Researcher: The target is the NIF system FeS cluster assembly NifU C-terminal domain-containing protein from the PVC group.

Target sequence: MQEKVVQFIEEIRPLIQGHGGDVEFVSMEGNTVNLRLHGACHACPHAMMTLKNGIEAEMRERLSPDLTVERVMDA

Starting antibody Fv, numbered sequentially along each chain: VH: EVQLVQSGAEVKKPGASVKVSCKASGYTFTDYYMHWVRQAPGQGLEWIGGILPERGVTFYRRKFQGRVTMTADTSTSTVYMELSSLRSEDTAVYYCARSRGNKREELEYWGQGTLVTVSS VL: DVQVTQSPSSLSASVGDRVTITCRSSQSVDEYDPFNTISWYLHKPGKAPQLLIYEVSNRASGVPDRFSGSGSGTDFTLTISSLQPEDFATYYCQQSRLTTLTFGQGTKVEIK

Computed backbone of the complex, before any changes:
């Protein structure tokens, strides 16, 4: 499952970069996928939450309905 | 000037495959998404999928997953769409279309269309 | 999958009429979502489709001022303020999501 998740993240990365953002796979624990999200709009909170939810919905549809996404924040 | 020139009409039998080409000019080929959209007789527009030529990254409508393959040849600035296991309901005009900017959302430039007829 | 439904499926109008076409999405379009938006296209038989409106309300290059787009949430509208002879065509709305594009079923605008 992790290999499929990493591949999916790399597939969508250009789409997100085209909108001035980025996404990075950090880790996976069971069905929880930890991602780092970046935004060019100065990290608008609504845009980041909407992006996280959109990625989660697509992974659930294409890979497994049990997957959840958690956003990893930088320290 | 941006131009998208597609290959000519095709006639195929059920069960065959078809490969339609779309040659792009007038812009930096690798910077823009290329999409495929079809229209069957009497029907509306139907998005099939798209490709980003720089990385060869593809995304397909679920209904076509497993039957469609999109590829890009950067040396000729050409995108290809191959649809396999053809059925009569695949009879349509197939369009390639380029995104408006480096974003995927809007299809600004369109090819002339390629009629694919699937008949027994 | 997201469903996009246009209304009406067809209409008859005269040159000079104000025409309104609606597009309803099964999933709300958040104005803060950069990946979820609505576009409008014009399509005539024998020709390639033409982009009219992008990002809900922006006219594409070369599109006359009589075309306007509006809407929010699940409901979106294309308005032609004064119909011209060249505007008799089929109109499509399209919703974009992160990995997919979805066209509505189309609205045919015919001469009365």

Modeller: All structures and outcomes here come from computation, not from experiment.

Researcher: What does light T100Y do in CDR-L3, where the threonine has no steady target contact?

Modeller: It is predicted to be helpful and becomes the current lead. The tyrosine only grazes target E58 and R62, which hardly explains the gain. The effect may be indirect, since heavy R104 gains a hydrogen bond to target H19.

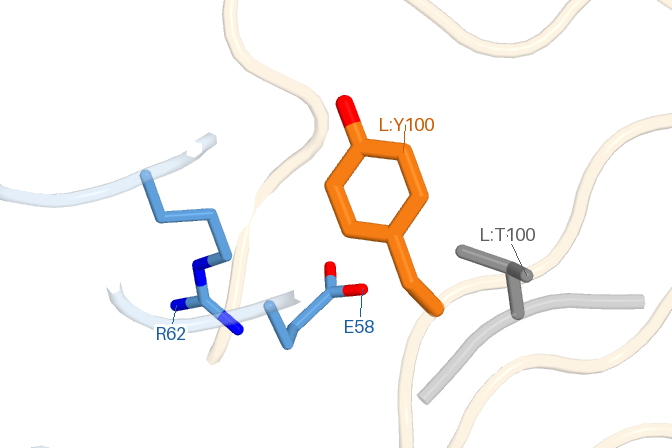
Light T100Y beside target E58 and R62, with the old side chain gray, the new one orange and target residues blue. Throughout, dashed lines are the polar contacts of just the one model drawn; the text follows the consensus of the predictions, so the two can differ.

Researcher: What about heavy Y33N+T58K+N102H, spanning all three heavy CDRs?

Modeller: Heavy Y33 hydrogen-bonds to the backbone of target E11 and L15, heavy T58 brushes E11, and heavy N102 has no stable partner. The step is predicted to be very harmful, leaving no reliable binding pose. Losing the tyrosine's bonds may contribute.

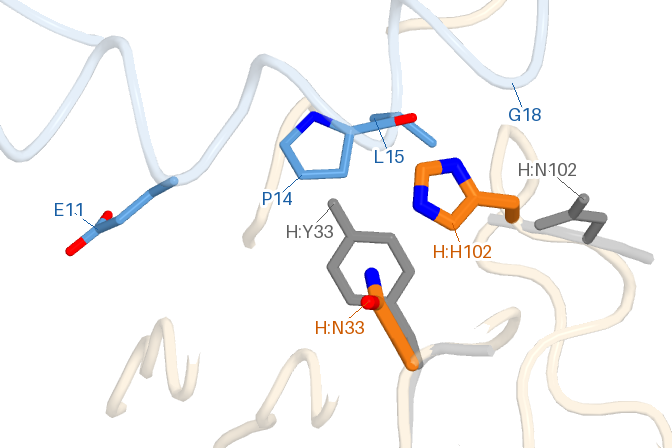
Heavy Y33N+N102H overlaid on the earlier pose, with target E11, P14, L15 and G18.

Researcher: And heavy K103N with light T37S+Y100T?

Modeller: Heavy K103 in CDR-H3 rests on target P14, light T37 in CDR-L1 makes no lasting contact, and light Y100 grazes target E58 and R62. A much weaker binder is expected. It cannot be placed confidently, so the cause stays unclear.

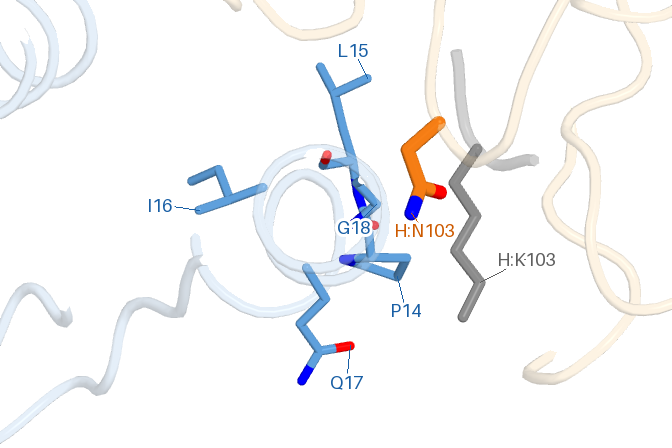
Heavy K103N overlaid on the earlier pose, with target P14 through G18.

Researcher: How does heavy K103I with light D33N+R97F fare?

Modeller: The lysine meets target P14, the CDR-L1 aspartate meets T50, and the CDR-L3 arginine forms salt bridges with E58 and E61. Replacing them is predicted to be severely harmful, and no dependable pose emerges. Phenylalanine cannot pair with those glutamates, which is one possible cause.

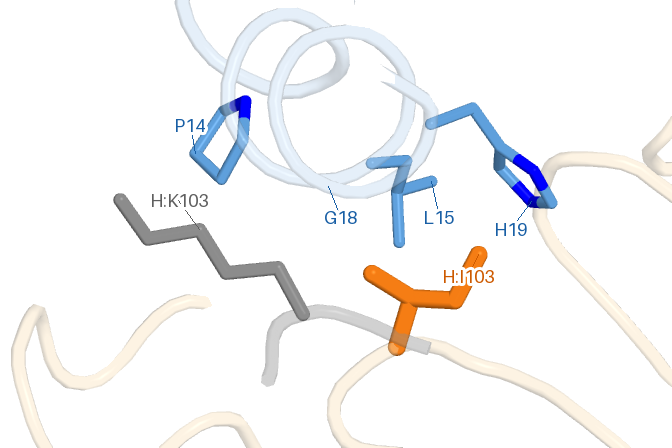
Heavy K103I with target P14, L15, G18 and H19.

Researcher: What follows from heavy R104F with light D33M+F35R?

Modeller: Heavy R104 hydrogen-bonds to target H19. In CDR-L1, light D33 touches target T50, and light F35 lies against target L15, I16, H19 and L51. This variant is expected to be a stronger binder and becomes the current lead.

The pose shifts: heavy F104 covers target L15, while light M33 touches target H19 and light R35 hydrogen-bonds to it. Heavy F59 also gains target I12 and L15. The loops seem to trade roles, plausibly matching a ring to the leucine and a polar group to the histidine, though no substitution earns credit alone.

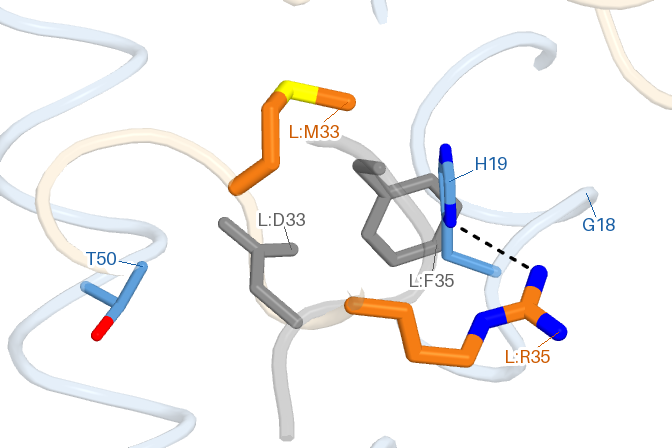
Light D33M+F35R with target G18, H19 and T50, the old binder overlaid on the new pose.

Researcher: What about heavy L52M+F59L with light L98I?

Modeller: In CDR-H2, heavy L52 touches target P14, and heavy F59 spans target E11, I12, L15 and R62. Light L98 nestles among target I12, L15, I16, I55 and E58. The prediction is a far weaker binder. The methionine loses steady contact, the new leucine keeps only L15, and the isoleucine gives up L15 and I16. Shape apparently matters here as well as hydrophobicity.

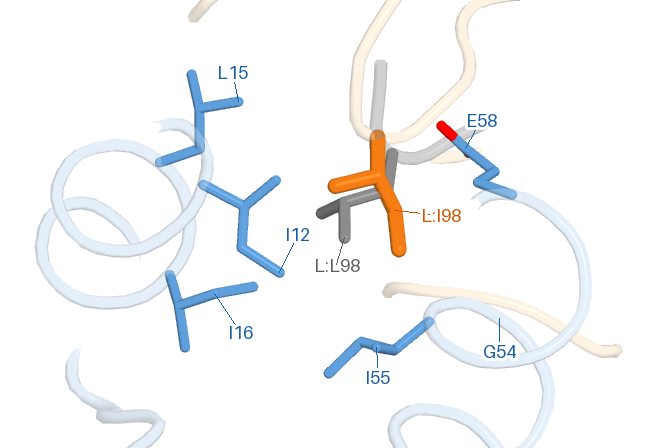
Light L98I with target I12, L15, I16, G54, I55 and E58.

Researcher: And heavy E105D with light M33K+Y100T?

Modeller: Heavy E105 in CDR-H3 hydrogen-bonds to target H19, which light M33 also touches, and light Y100 leans on target E58. Together the substitutions are predicted to be very harmful. The threonine bonds to target E58 and R62, but the aspartate scarcely reaches H19, the lysine only skims T50, and light R35 loses its H19 bond. Loosening the hold on that histidine is a likely cost.

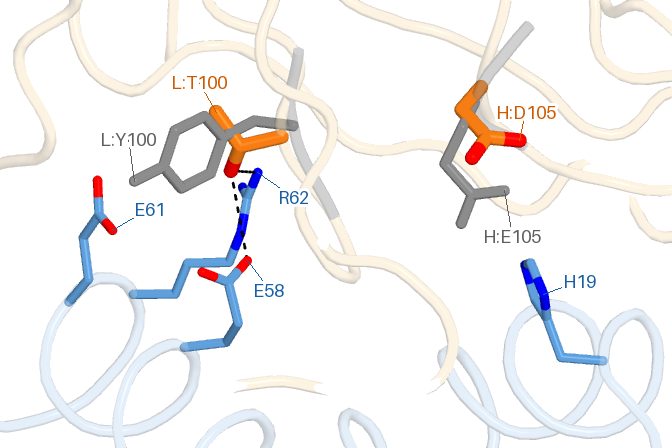
Light Y100T and heavy E105D with target H19, E58, E61 and R62.

Researcher: What happens with heavy F104W+E106L and light T37S?

Modeller: Heavy F104 sits on target L15, heavy E106 has no steady contact, and light T37 brushes target H19. The step is predicted to be helpful, and all three substitutions enter the current lead. The tryptophan stays on L15, while the other two make no lasting contact. Light R97 gains a salt bridge to target E61. A broader ring or altered loop support might explain the gain.

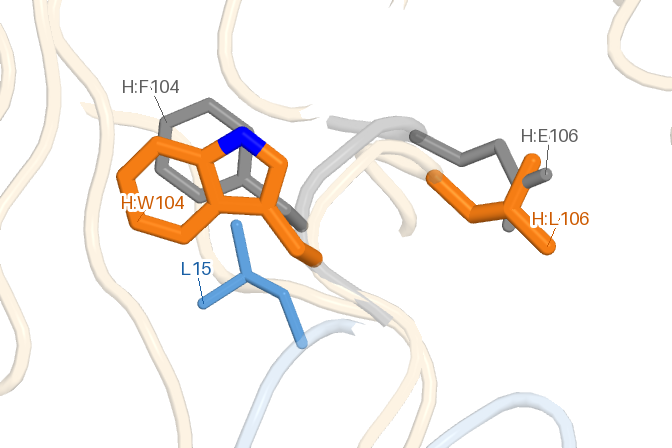
Heavy F104W+E106L with target L15.

Researcher: What does light Y100R do alone?

Modeller: The tyrosine lies against target E58 and R62, its backbone bonding to E58. The substitution is predicted to be harmless but no improvement, so the current lead stays. Arginine forms salt bridges with target E58 and E61, which may only repay the cost of shedding water and losing the ring.

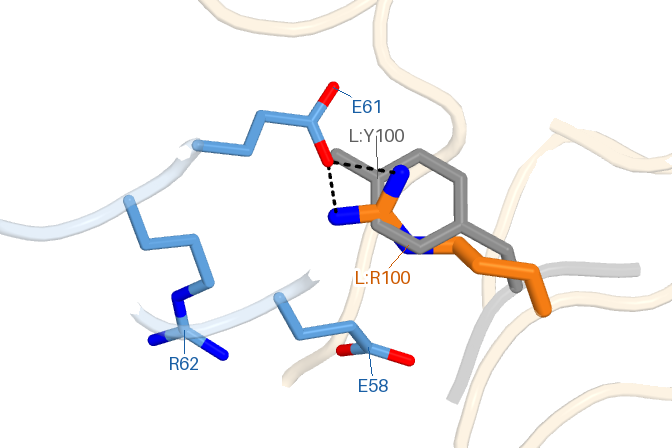
Light Y100R with target E58, E61 and R62.

Researcher: And light L98M+T99Q+Y100K, along CDR-L3?

Modeller: The leucine contacts target I12, I16, I55 and E58, the threonine hydrogen-bonds to E58 and R62, and the tyrosine rests on that pair. A much weaker binder is expected, with no trustworthy pose. Three long, flexible side chains may spoil the loop's close fit.

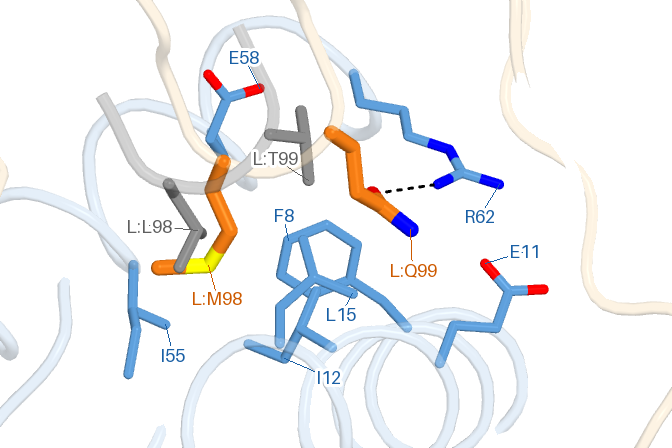
Light L98M+T99Q with target F8, E11, I12, L15, I55, E58 and R62.

Researcher: How about light R97H+T99W+Y100K in the same loop?

Modeller: Light R97 touches target A57 and pairs with E61, while light T99 and Y100 engage target E58 and R62. Predicted binding is about unchanged, and the current lead is kept. In a shifted pose, the histidine and lysine make only glancing contact, but the tryptophan reaches target L15, I16 and L51. New hydrophobic packing may offset the lost polar bonds.

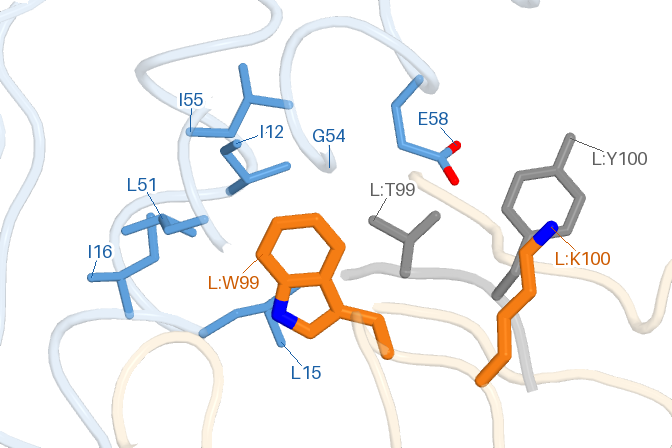
Light T99W+Y100K with target I12, L15, I16, L51, G54, I55 and E58.

Researcher: What comes of heavy N102G+W104P with light Y100H?

Modeller: The asparagine touches target G18, the tryptophan L15, and the tyrosine E58 and R62. This step is predicted to be strongly harmful, and the pose becomes uncertain. Glycine and proline could reshape CDR-H3 just as it loses its large ring.

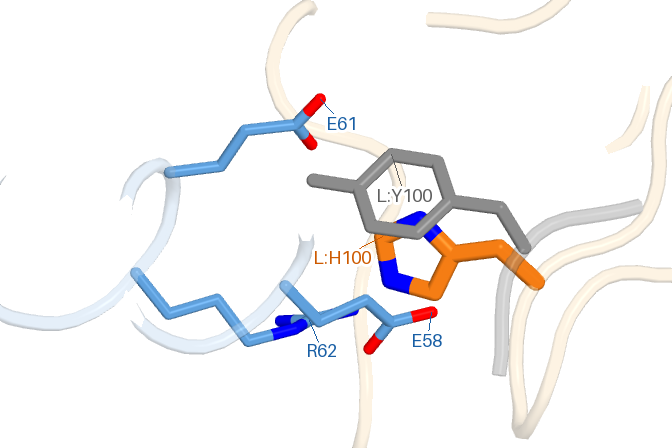
Light Y100H overlaid on the earlier pose, with target E58, E61 and R62.

Researcher: What if heavy W104R and light M33D+Y100T restore three starting residues?

Modeller: Heavy W104 covers target L15, light M33 now only skims target T50, and light Y100 engages target E58 and R62. The result is expected to be a far weaker binder. The arginine still meets L15 and the aspartate meets T50, but the threonine has no steady partner. Light R97 loses target E61 and light L98 loses target I12, suggesting that the disturbance spreads along CDR-L3.

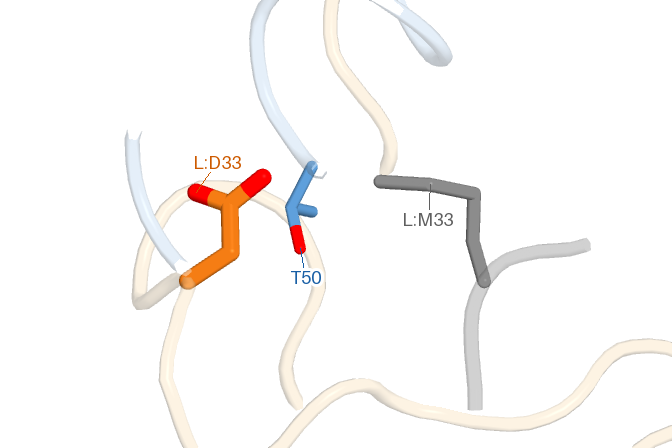
Light M33D with target T50, the old binder overlaid on the new pose.

Researcher: And light Y100T by itself, removing the ring from target E58 and R62?

Modeller: It is predicted to be harmless, with no gain to displace the current lead. Threonine keeps the backbone bond and hydrogen-bonds to both residues. The tyrosine's early advantage therefore seems to depend on its surroundings, and the previous step's loss probably involves heavy W104R, light M33D or both.

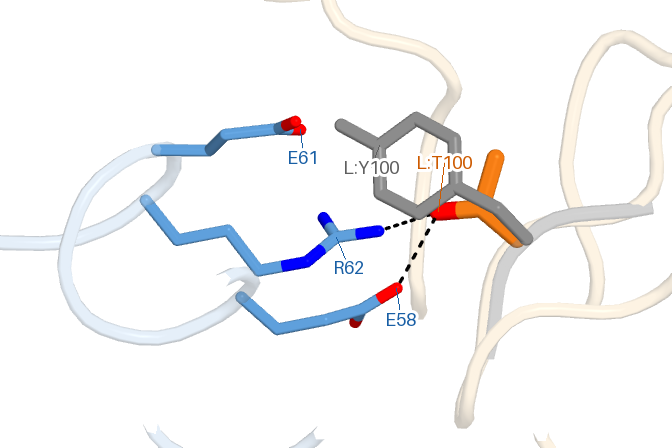
Light Y100T with target E58, E61 and R62.

Researcher: What about heavy Y33E+L52W+E105A?

Modeller: The tyrosine brushes target P14 and L15, the leucine rests on both, and the glutamate bonds to H19. Much weaker binding is predicted. The pose moves, and of the new residues only the tryptophan holds a contact, with target L15, which heavy W104 loses. Crowding there and the missing H19 bond are both plausible causes.

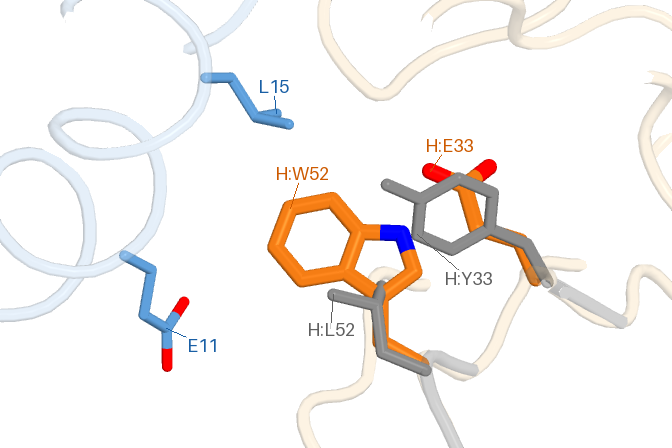
Heavy Y33E+L52W with target E11 and L15, the old binder overlaid on the new pose.

Researcher: How does heavy R55K+E105D with light L98I fare?

Modeller: Heavy R55 in CDR-H2 grazes target P14, heavy E105 bonds to target H19, and light L98 contacts target I12, I16, I55 and E58. The combination is predicted to be very harmful. The lysine has no steady contact, and the aspartate keeps the H19 bond. The isoleucine trades target I16 and E58 for G54, and light R97 loses its salt bridge. Branching nearer the backbone may unsettle CDR-L3, although light L98I never appears alone.

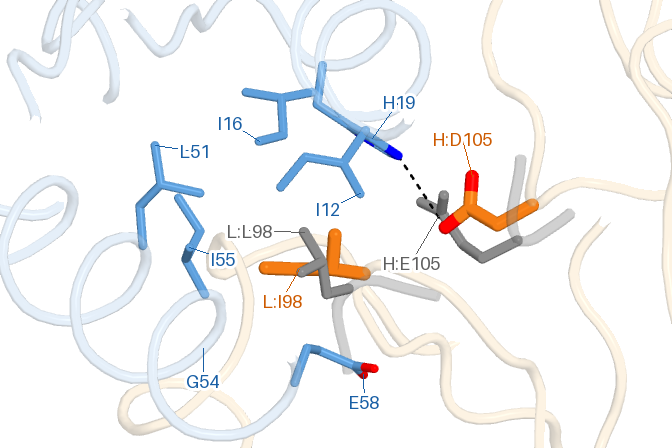
Light L98I and heavy E105D with target I12, I16, H19, L51, G54, I55 and E58.

Researcher: Which design is best overall?

Modeller: The current lead, carrying heavy R104W+E106L and light D33M+F35R+T37S+T100Y. It is expected to be a much stronger binder than the start, and its interface is modelled with confidence.

Final sequence: VH: EVQLVQSGAEVKKPGASVKVSCKASGYTFTDYYMHWVRQAPGQGLEWIGGILPERGVTFYRRKFQGRVTMTADTSTSTVYMELSSLRSEDTAVYYCARSRGNKWELLEYWGQGTLVTVSS VL: DVQVTQSPSSLSASVGDRVTITCRSSQSVDEYMPRNSISWYLHKPGKAPQLLIYEVSNRASGVPDRFSGSGSGTDFTLTISSLQPEDFATYYCQQSRLTYLTFGQGTKVEIK

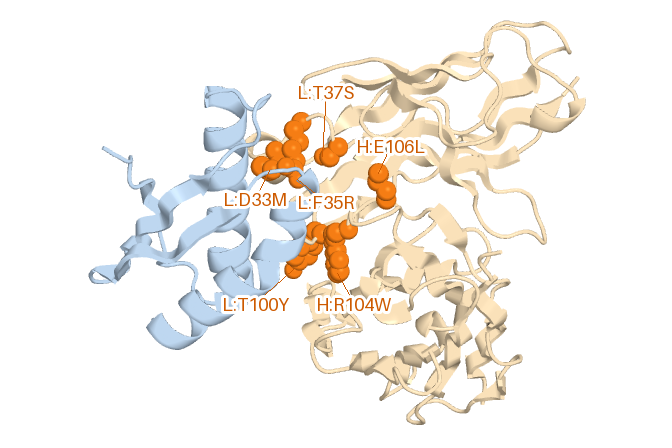
The final complex, with the target pale blue, the binder pale orange and side chains that differ from the start as orange spheres.

Researcher: What does this target want from a binder?

Modeller: The predictions favor well-fitted hydrophobic side chains against its helices: leucine at light 98 for target I12, I16 and I55, an aromatic at heavy 104 for target L15, leucine at heavy 52 for target P14, and phenylalanine at heavy 59 for target E11, I12 and R62. Around these they favor polar partners: heavy E105 for target H19, light R97 for target E61, and light T99 for target E58 and R62. Light 100 tolerates tyrosine, threonine or arginine, and tryptophan at light 99 may offer an alternative fit.

They disfavor combinations that reshape the hydrophobic contacts, strip partners from target H19, replace heavy Y33 or K103, or put glycine and proline into CDR-H3. Those warnings rest on grouped substitutions, so each position's share is uncertain, but even chemically conservative sets can be predicted to bind far more weakly.